Interviewer: How does a nanobody grip a surface where greasy strand residues lie among charged and polar groups? That is the problem at this site on bacterial elongation factor Tu.

The target sequence is: MSSDIININAKLTLYTKENGGRETGIGTGYRPNHVMEYLPNSTDFPTTYIGQIDFEKDRIYPGETENVKIMFLRHQNIEELLKKGRIWWIHEGTRKIGEAEVLEILSE

The starting nanobody, numbered sequentially along its chain, is: EVQLVESGGGLVQPGRSLTLSCAASGFTFGAYVLGWYRQAPGKQRELVAAILDDNKAYADSVKGRFTISRDNAKNSIYLQMNSLRPEDTALYYCAALLLGTRDRYWGQGTQVTVSS

Modelled complex:
């Protein structure tokens, strides 16, 4: 157990290529840009958050929705944002390639 | 052997600036969260700033005043500390953390003291 990590279960949806998503699937250990908010009336965002996405399946492909485990670094001002049902966005740089929903905050 | 060596600490007056450096060796930066933690007397060690890939994170108490940066060619990370306050007084540690494992590496720390 690590006091520097918050573990959650989340529902991850990767957009299709046609909807701006990736061309290829992701493997476990995926570390995208986690975006919790955008600047007002903008597609720009003030910050991203540090978290790693892990799952048992071999790969998750564009257009799929899967349950995943996410390990977020603690104390990056994310704890109060991680509530069951909270939705956030998955980016690779400026490209929005998916979204995620908090399913459960796991005990340490 | 993994080593993290901090430098740049010292005694400074409130309102001034200081830059901390951390030289890393014995691993590739890759998937490690690289960061700065601090511990004041009688308090628990707390995150100050961290960087992983192109993601940066800051504690609320330092946001807008401190900036973390990385130079991969020099295998080094830096903490630019502006508008220093007495409450920033602490021992500052460079750290490398591998998410998904329990791998954690810490330097010995560099003291920052902010006082009149």
């Amino acid at each position: 157990m690590s006091s520097d990590i918050i573990n959650i279960n989340a529902k991850l949806t990767l957009y299709t290529k046609e909807n701006g998503g990736r061309e290829t699937g992701i493997g476990t250990g995926y570390r995208p840009n986690h975006v919790m908010e955008y600047l007002p009336n903008s597609t720009d965002f003030p910050t991203t958050y540090i978290g790693q996405i892990d799952f048992e399946k071999d790969r998750i492909y564009p257009g799929e929705t899967e349950n995943v485990k996410i390990m977020f670094l603690r104390h990056q001002n994310i704890e109060e944002l991680l509530k069951k049902g909270r939705i956030w966005w998955i980016h690779e740089g400026t490209r929005k390639i998916g979204e995620a929903e908090v399913l459960e905050i796991l005990s340490e | 052997e993994v080593q993290l060596v901090e430098s740049g600490g010292g005694l400074v007056q409130p309102g001034r600036s200081l830059t901390l450096s951390c030289a890393a060796s014995g691993f590739t930066f890759g998937a490690y969260v690289l960061g700065w933690y601090r511990q004041a007397p009688g308090k628990q060690r707390e995150l100050v700033a961290a960087i992983l890939d192109d993601n940066k994170a800051y504690a609320d108490s330092v946001k807008g005043r401190f900036t973390i940066s990385r130079d991969n060619a020099k295998n080094s990370i830096y903490l630019q500390m502006n508008s220093l306050r007495p409450e920033d007084t602490a021992l500052y540690y460079c750290a490398a953390l591998l998410l998904g494992t329990r791998d954690r590496y810490w330097g010995q720390g560099t003291q920052v003291t902010v006082s009149s």

Designer: Its CDR2 meets target R31, N33 and I50, while CDR3 reaches target D4, I5 and Q52. All structures and outcomes here are computed predictions, with nothing measured in a lab.

Interviewer: Take G30R in CDR1 with R102G and R104Q in CDR3. G30 has no steady contact, R102 grazes target M1, and R104 hydrogen-bonds to target S2 and salt-bridges target D4. Is this variant a downgrade?

Designer: No, a predicted upgrade, and it becomes the reference on which we build. R30 brushes target R31, G102 brushes target I5, and Q104 rests on target M1. Binder N55 and L97 gain packing against target Y49 and I5, respectively, which may outweigh the lost salt bridge.

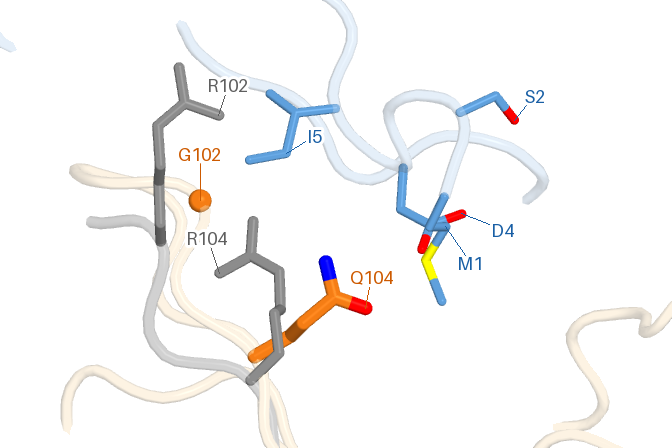
R104Q and R102G near target M1, S2, D4 and I5, with old side chains gray, new ones orange and target residues blue. Each close-up shows one of several predicted models, with close polar atoms joined by dashes; only those that persist from model to model count as bonds in the text.

Interviewer: D53 in CDR2 salt-bridges target R31, and G100 in CDR3 skims target Q52, D54 and M71. True or false: D53Y with G100V would cost binding.

Designer: True, much predicted binding is lost. V100 still only skims, Y53 trades the salt bridge for a hydrogen bond, and binder D54 releases target N33. Disturbing CDR2's polar contacts is the likelier cause.

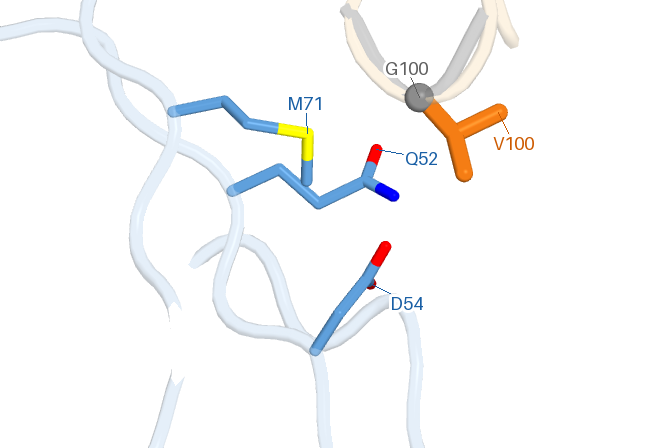
G100V beside target Q52, D54 and M71.

Interviewer: T28 in CDR1 has no steady partner. How would T28I change engagement?

Designer: Predicted engagement is about unchanged, so the reference stays. Isoleucine finds no partner either.

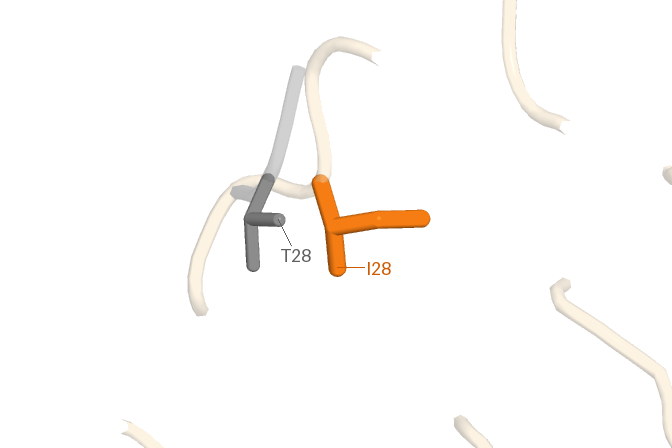
T28I, with no target residue close enough to draw.

Interviewer: N55 hydrogen-bonds to target N33, T48 and the P32 backbone, L97 leans on target I5, and CDR3's T101 is free. Is N55Q with L97F and T101N a downgrade?

Designer: Yes, a large predicted one. Q55 keeps only the backbone bond and lies against target R31 and I50, F97 shifts to target D4 and L73, and N101 stays free. The longer amide may misfit the polar network.

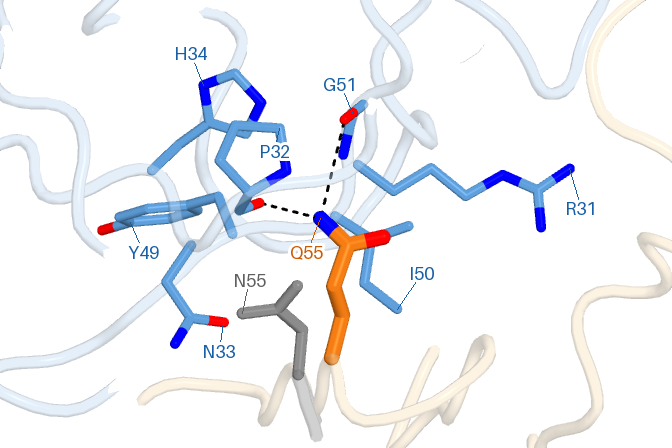
N55Q among target R31, P32, N33, Y49 and I50.

Interviewer: In CDR2, A50 lightly touches target I50 and L73, and K56 target T48 and I50. True or false: A50M with K56N would cost binding.

Designer: True, the expected loss is large, and the binder cannot be placed reliably. Methionine may crowd a tight space, though neither replacement is isolated.

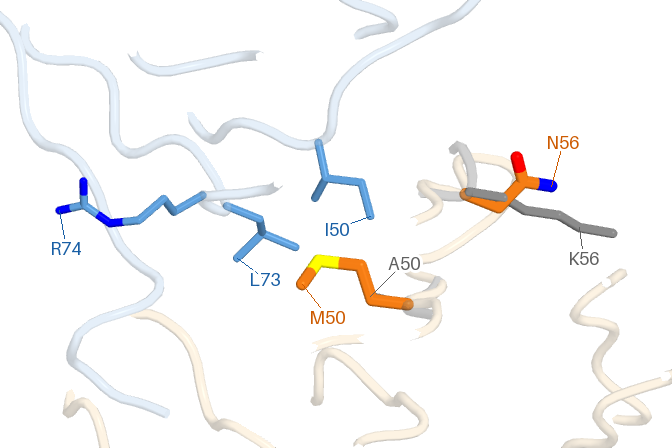
A50M and K56N near target I50, L73 and R74.

Interviewer: Binder A31 in CDR1 grazes target R31. How would A31L change engagement?

Designer: It strengthens predicted engagement and joins the reference. Leucine still only grazes, and binder R30 now approaches the like-charged target R31, so the contacts do not explain the gain.

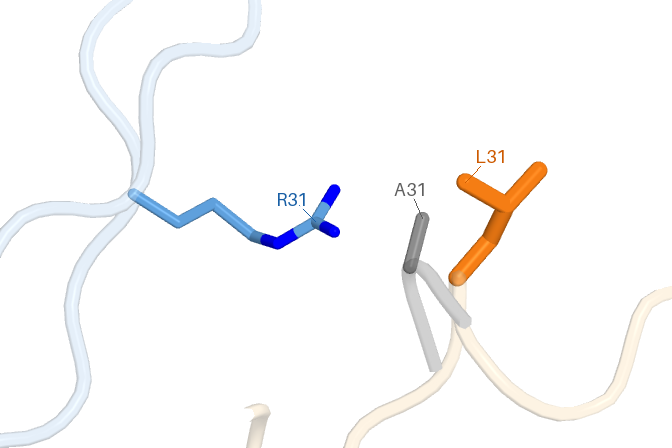
A31L beside target R31.

Interviewer: L97 rests against target I5. Should L97D count as a downgrade?

Designer: Yes, a severe one in the prediction, with no dependable bound arrangement. A carboxylate probably pays dearly to shed water beside a hydrocarbon side chain, and nearby target D4 may repel it.

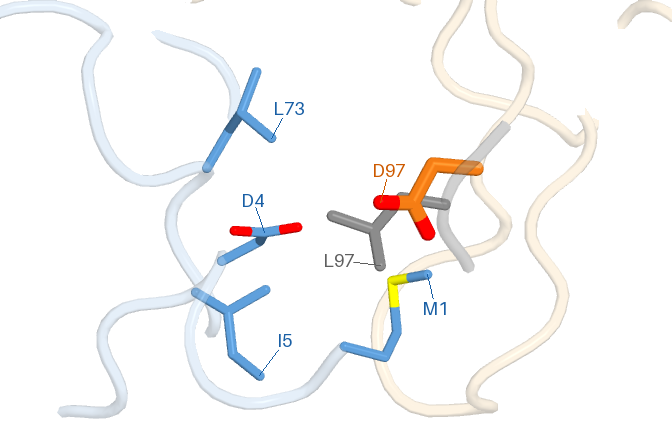
L97D near target M1, D4, I5 and L73.

Interviewer: I51 in CDR2 just reaches target I50. True or false: I51W would cost binding.

Designer: True, modelled binding falls sharply. Tryptophan's contact stays marginal. Binder L31 gains a backbone hydrogen bond, but N55 loses packing on target Y49 and I50, and A57 on target Q76, suggesting that the bulk displaces CDR2.

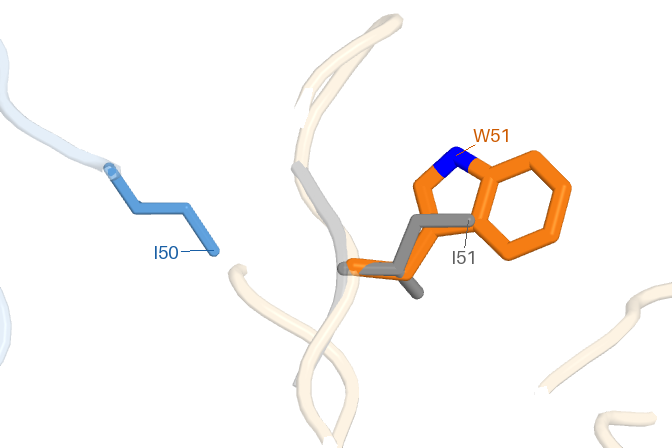
I51W beside target I50.

Interviewer: R30 sits near target R31, binder D54 hydrogen-bonds to target N33, and L97 contacts target I5. How would R30S, D54G and L97W change engagement?

Designer: They greatly weaken predicted engagement. S30 makes a backbone hydrogen bond with target R31, but G54 holds nothing and W97 only brushes target D4. The lost contacts probably outweigh any relief from repulsion.

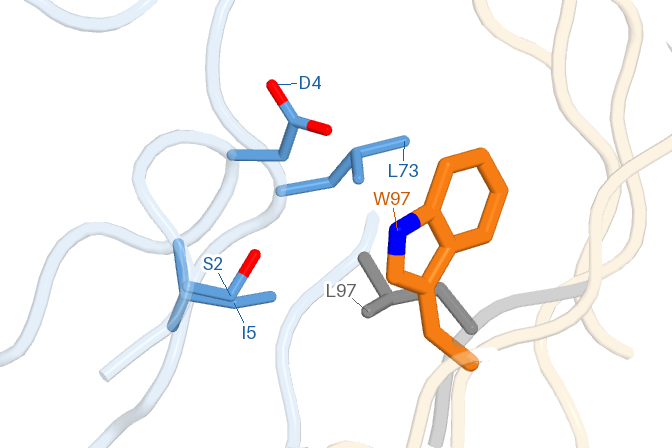
L97W near target S2, D4, I5 and L73.

Interviewer: A50 skims target I50 and L73, A57 in CDR2 lies on target Q76, and G102 grazes target I5. Is A50I with A57Y and G102Y a downgrade?

Designer: Yes, a large computed one, despite new contacts. The isoleucine presses on target I50 and L73, Y57 hydrogen-bonds to target Q76's backbone, and Y102 to target N7 and E108. However, binder N55, D60 and L97 each lose a contact, so the bulk may unseat the existing fit.

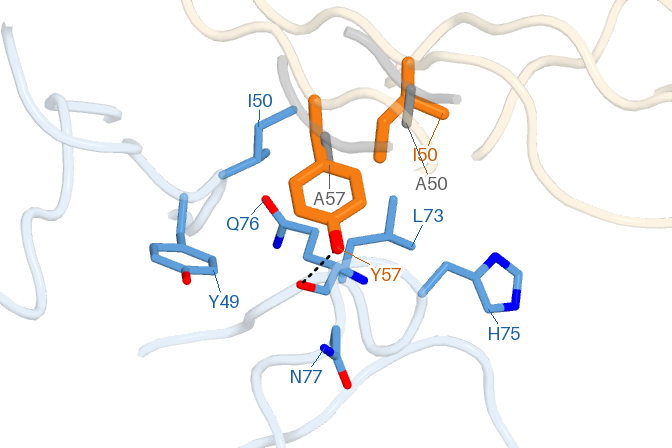
A57Y and A50I near target I50, L73, H75 and Q76.

Interviewer: In CDR3, L98 brushes target I5, and G100 target Q52, D54 and M71. True or false: L98R with G100S would cost binding.

Designer: False, it gains predicted binding and becomes the reference. Both positions still touch lightly, but binder L99 adds packing on target M71, Q104 hydrogen-bonds to target D4, and R30 gains a backbone bond with target R31. The benefit looks indirect, perhaps from a better-seated loop.

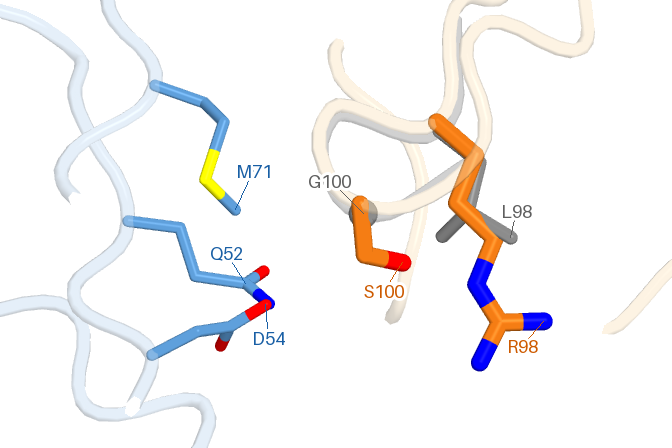
G100S and L98R with target Q52, D54 and M71.

Interviewer: N55 hydrogen-bonds to target P32, N33 and T48, while K56 skims target T48 and I50. How would N55T with K56T change engagement?

Designer: It weakens modelled engagement. T56 still skims, and T55 packs but keeps only the bond to target N33, which binder D54 releases. Threonine seems too short to span asparagine's partners.

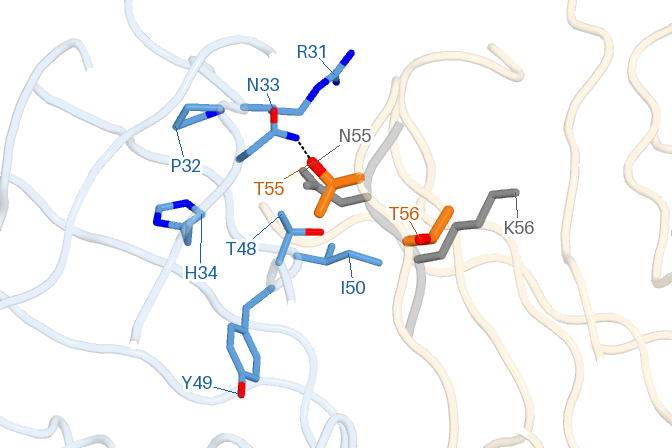
N55T and K56T near target P32, N33, T48, Y49 and I50.

Interviewer: A50 has slight contact with target I50 and L73, and R98 with target I5. Is A50I with R98M a downgrade?

Designer: Yes, a steep predicted one, and no trustworthy pose emerges. Crowding at binder position 50 is again plausible, though R98M may contribute.

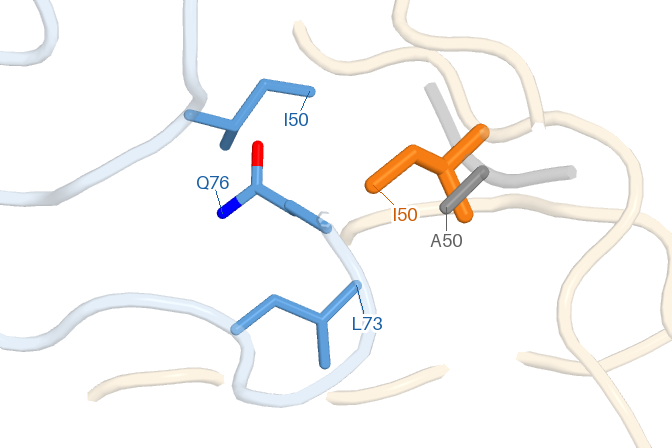
A50I near target I50, L73 and Q76.

Interviewer: N55 holds its polar network, A57 meets target Q76, and CDR3's L99 covers target I5, G51, Q52 and M71. True or false: N55W, A57V and L99T would cost binding.

Designer: True, predicted binding drops heavily, leaving the placement uncertain. Tryptophan probably cannot reproduce the amide's bonds, and threonine offers less nonpolar surface than leucine.

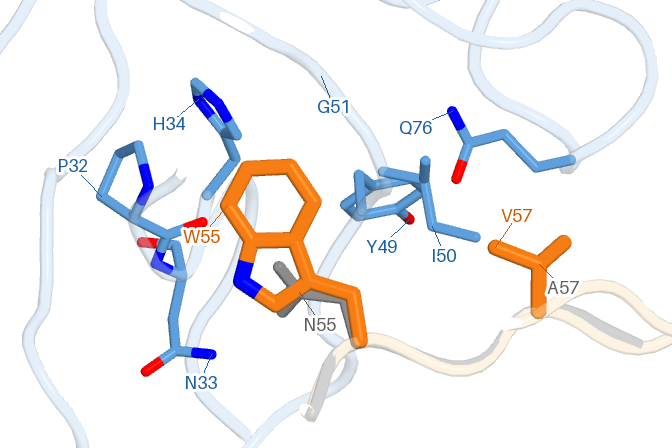
N55W and A57V laid onto the earlier design's pose, near target P32, N33, Y49, I50 and Q76.

Interviewer: Binder D54 and N55 both bond to target N33, and L99 covers that same patch around target I5. How would D54R, N55Y and L99Y change engagement?

Designer: Expected engagement is far weaker, with no reliable complex to inspect. All enlarge residues that already fit, so any could be responsible.

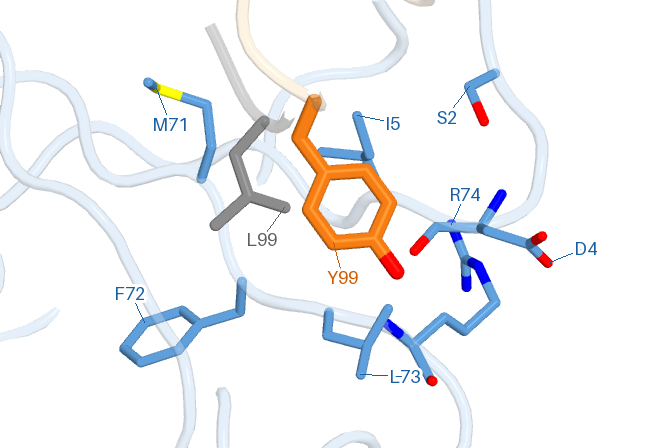
L99Y laid onto the earlier design's pose, near target D4, I5, M71 and L73.

Interviewer: A50 grazes target I50 and L73, S100 target Q52, D54 and M71, and G102 target S2 and I5. Is A50Y with S100M and G102K a downgrade?

Designer: Yes, a major predicted one, without a settled pose. Light contact may not mean spare room, particularly at binder position 50.

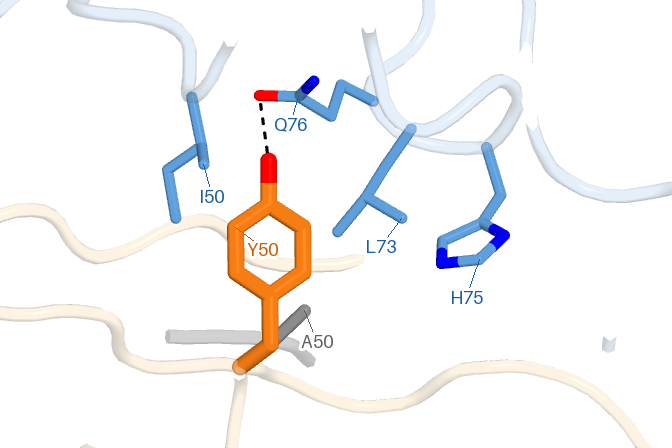
A50Y near target I50, L73, H75 and Q76.

Interviewer: L52 in CDR2 nestles against target R31 and I50, and binder D54 bonds to target N33. True or false: L52F with D54E would cost binding.

Designer: True, computed binding is lost. F52 keeps leucine's partners, but E54 merely brushes target N33, and binder V33 leaves target L73. Length seems to matter even when charge is preserved.

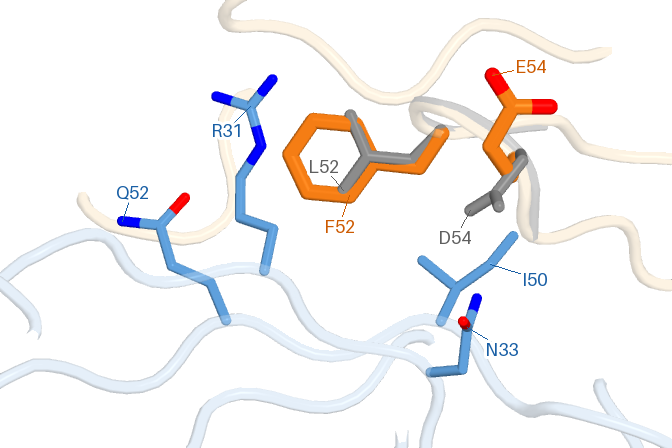
L52F and D54E near target R31, N33, I50 and Q52.

Interviewer: R30 has a backbone bond with target R31, G102 skims target S2 and I5, and Q104 bonds to target D4. How would R30D, G102T and Q104R change engagement?

Designer: They weaken predicted engagement. D30 keeps the backbone bond, T102 has no steady contact, and R104 restores the salt bridge. Yet L97 slides from target I5 to L73, L99 leaves target M71, and V33 leaves target L73. The charge pair apparently cannot compensate.

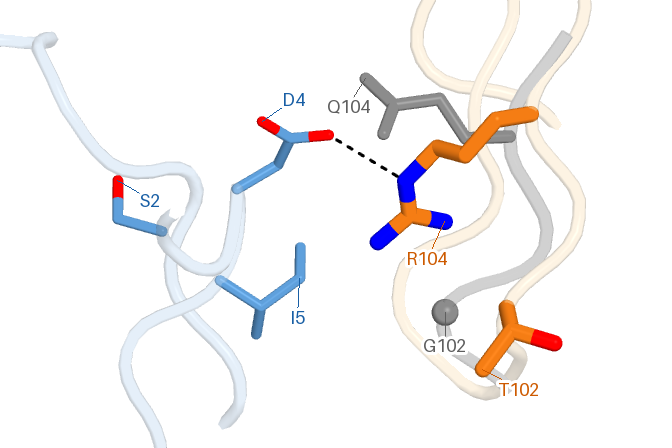
Q104R and G102T near target S2, D4 and I5.

Interviewer: Which design comes out best overall?

Designer: The one carrying G30R, A31L, L98R, G100S, R102G and R104Q. It is predicted to be far better than the start, with a confidently modelled interface.

Its sequence is: EVQLVESGGGLVQPGRSLTLSCAASGFTFRLYVLGWYRQAPGKQRELVAAILDDNKAYADSVKGRFTISRDNAKNSIYLQMNSLRPEDTALYYCAALRLSTGDQYWGQGTQVTVSS

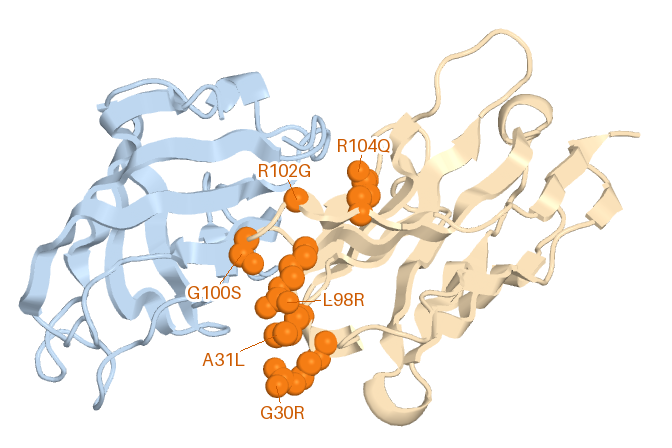
The final complex, target pale blue and binder pale orange, with side chains that differ from the start as orange spheres.

Interviewer: So what does this target want from a binder?

Designer: The predictions favor a closely fitted CDR2: leucine at 52 against target R31 and I50, aspartate at 53 pairing with target R31, aspartate at 54 for target N33, and asparagine at 55 linking target P32, N33 and T48. In CDR3 they favor leucines at 97 and 99 around target I5, and every improved design has glutamine at 104. Binder V33, L47, A57 and D60 add support at target L73, H75, Q76 and N77, respectively.

They disfavor bulk at binder positions 50 and 51, an acid or aromatic ring at 97, and resizing 54 or 55, although much of that evidence comes from combined replacements. The gains come from changes around the rim that leave these central residues in place.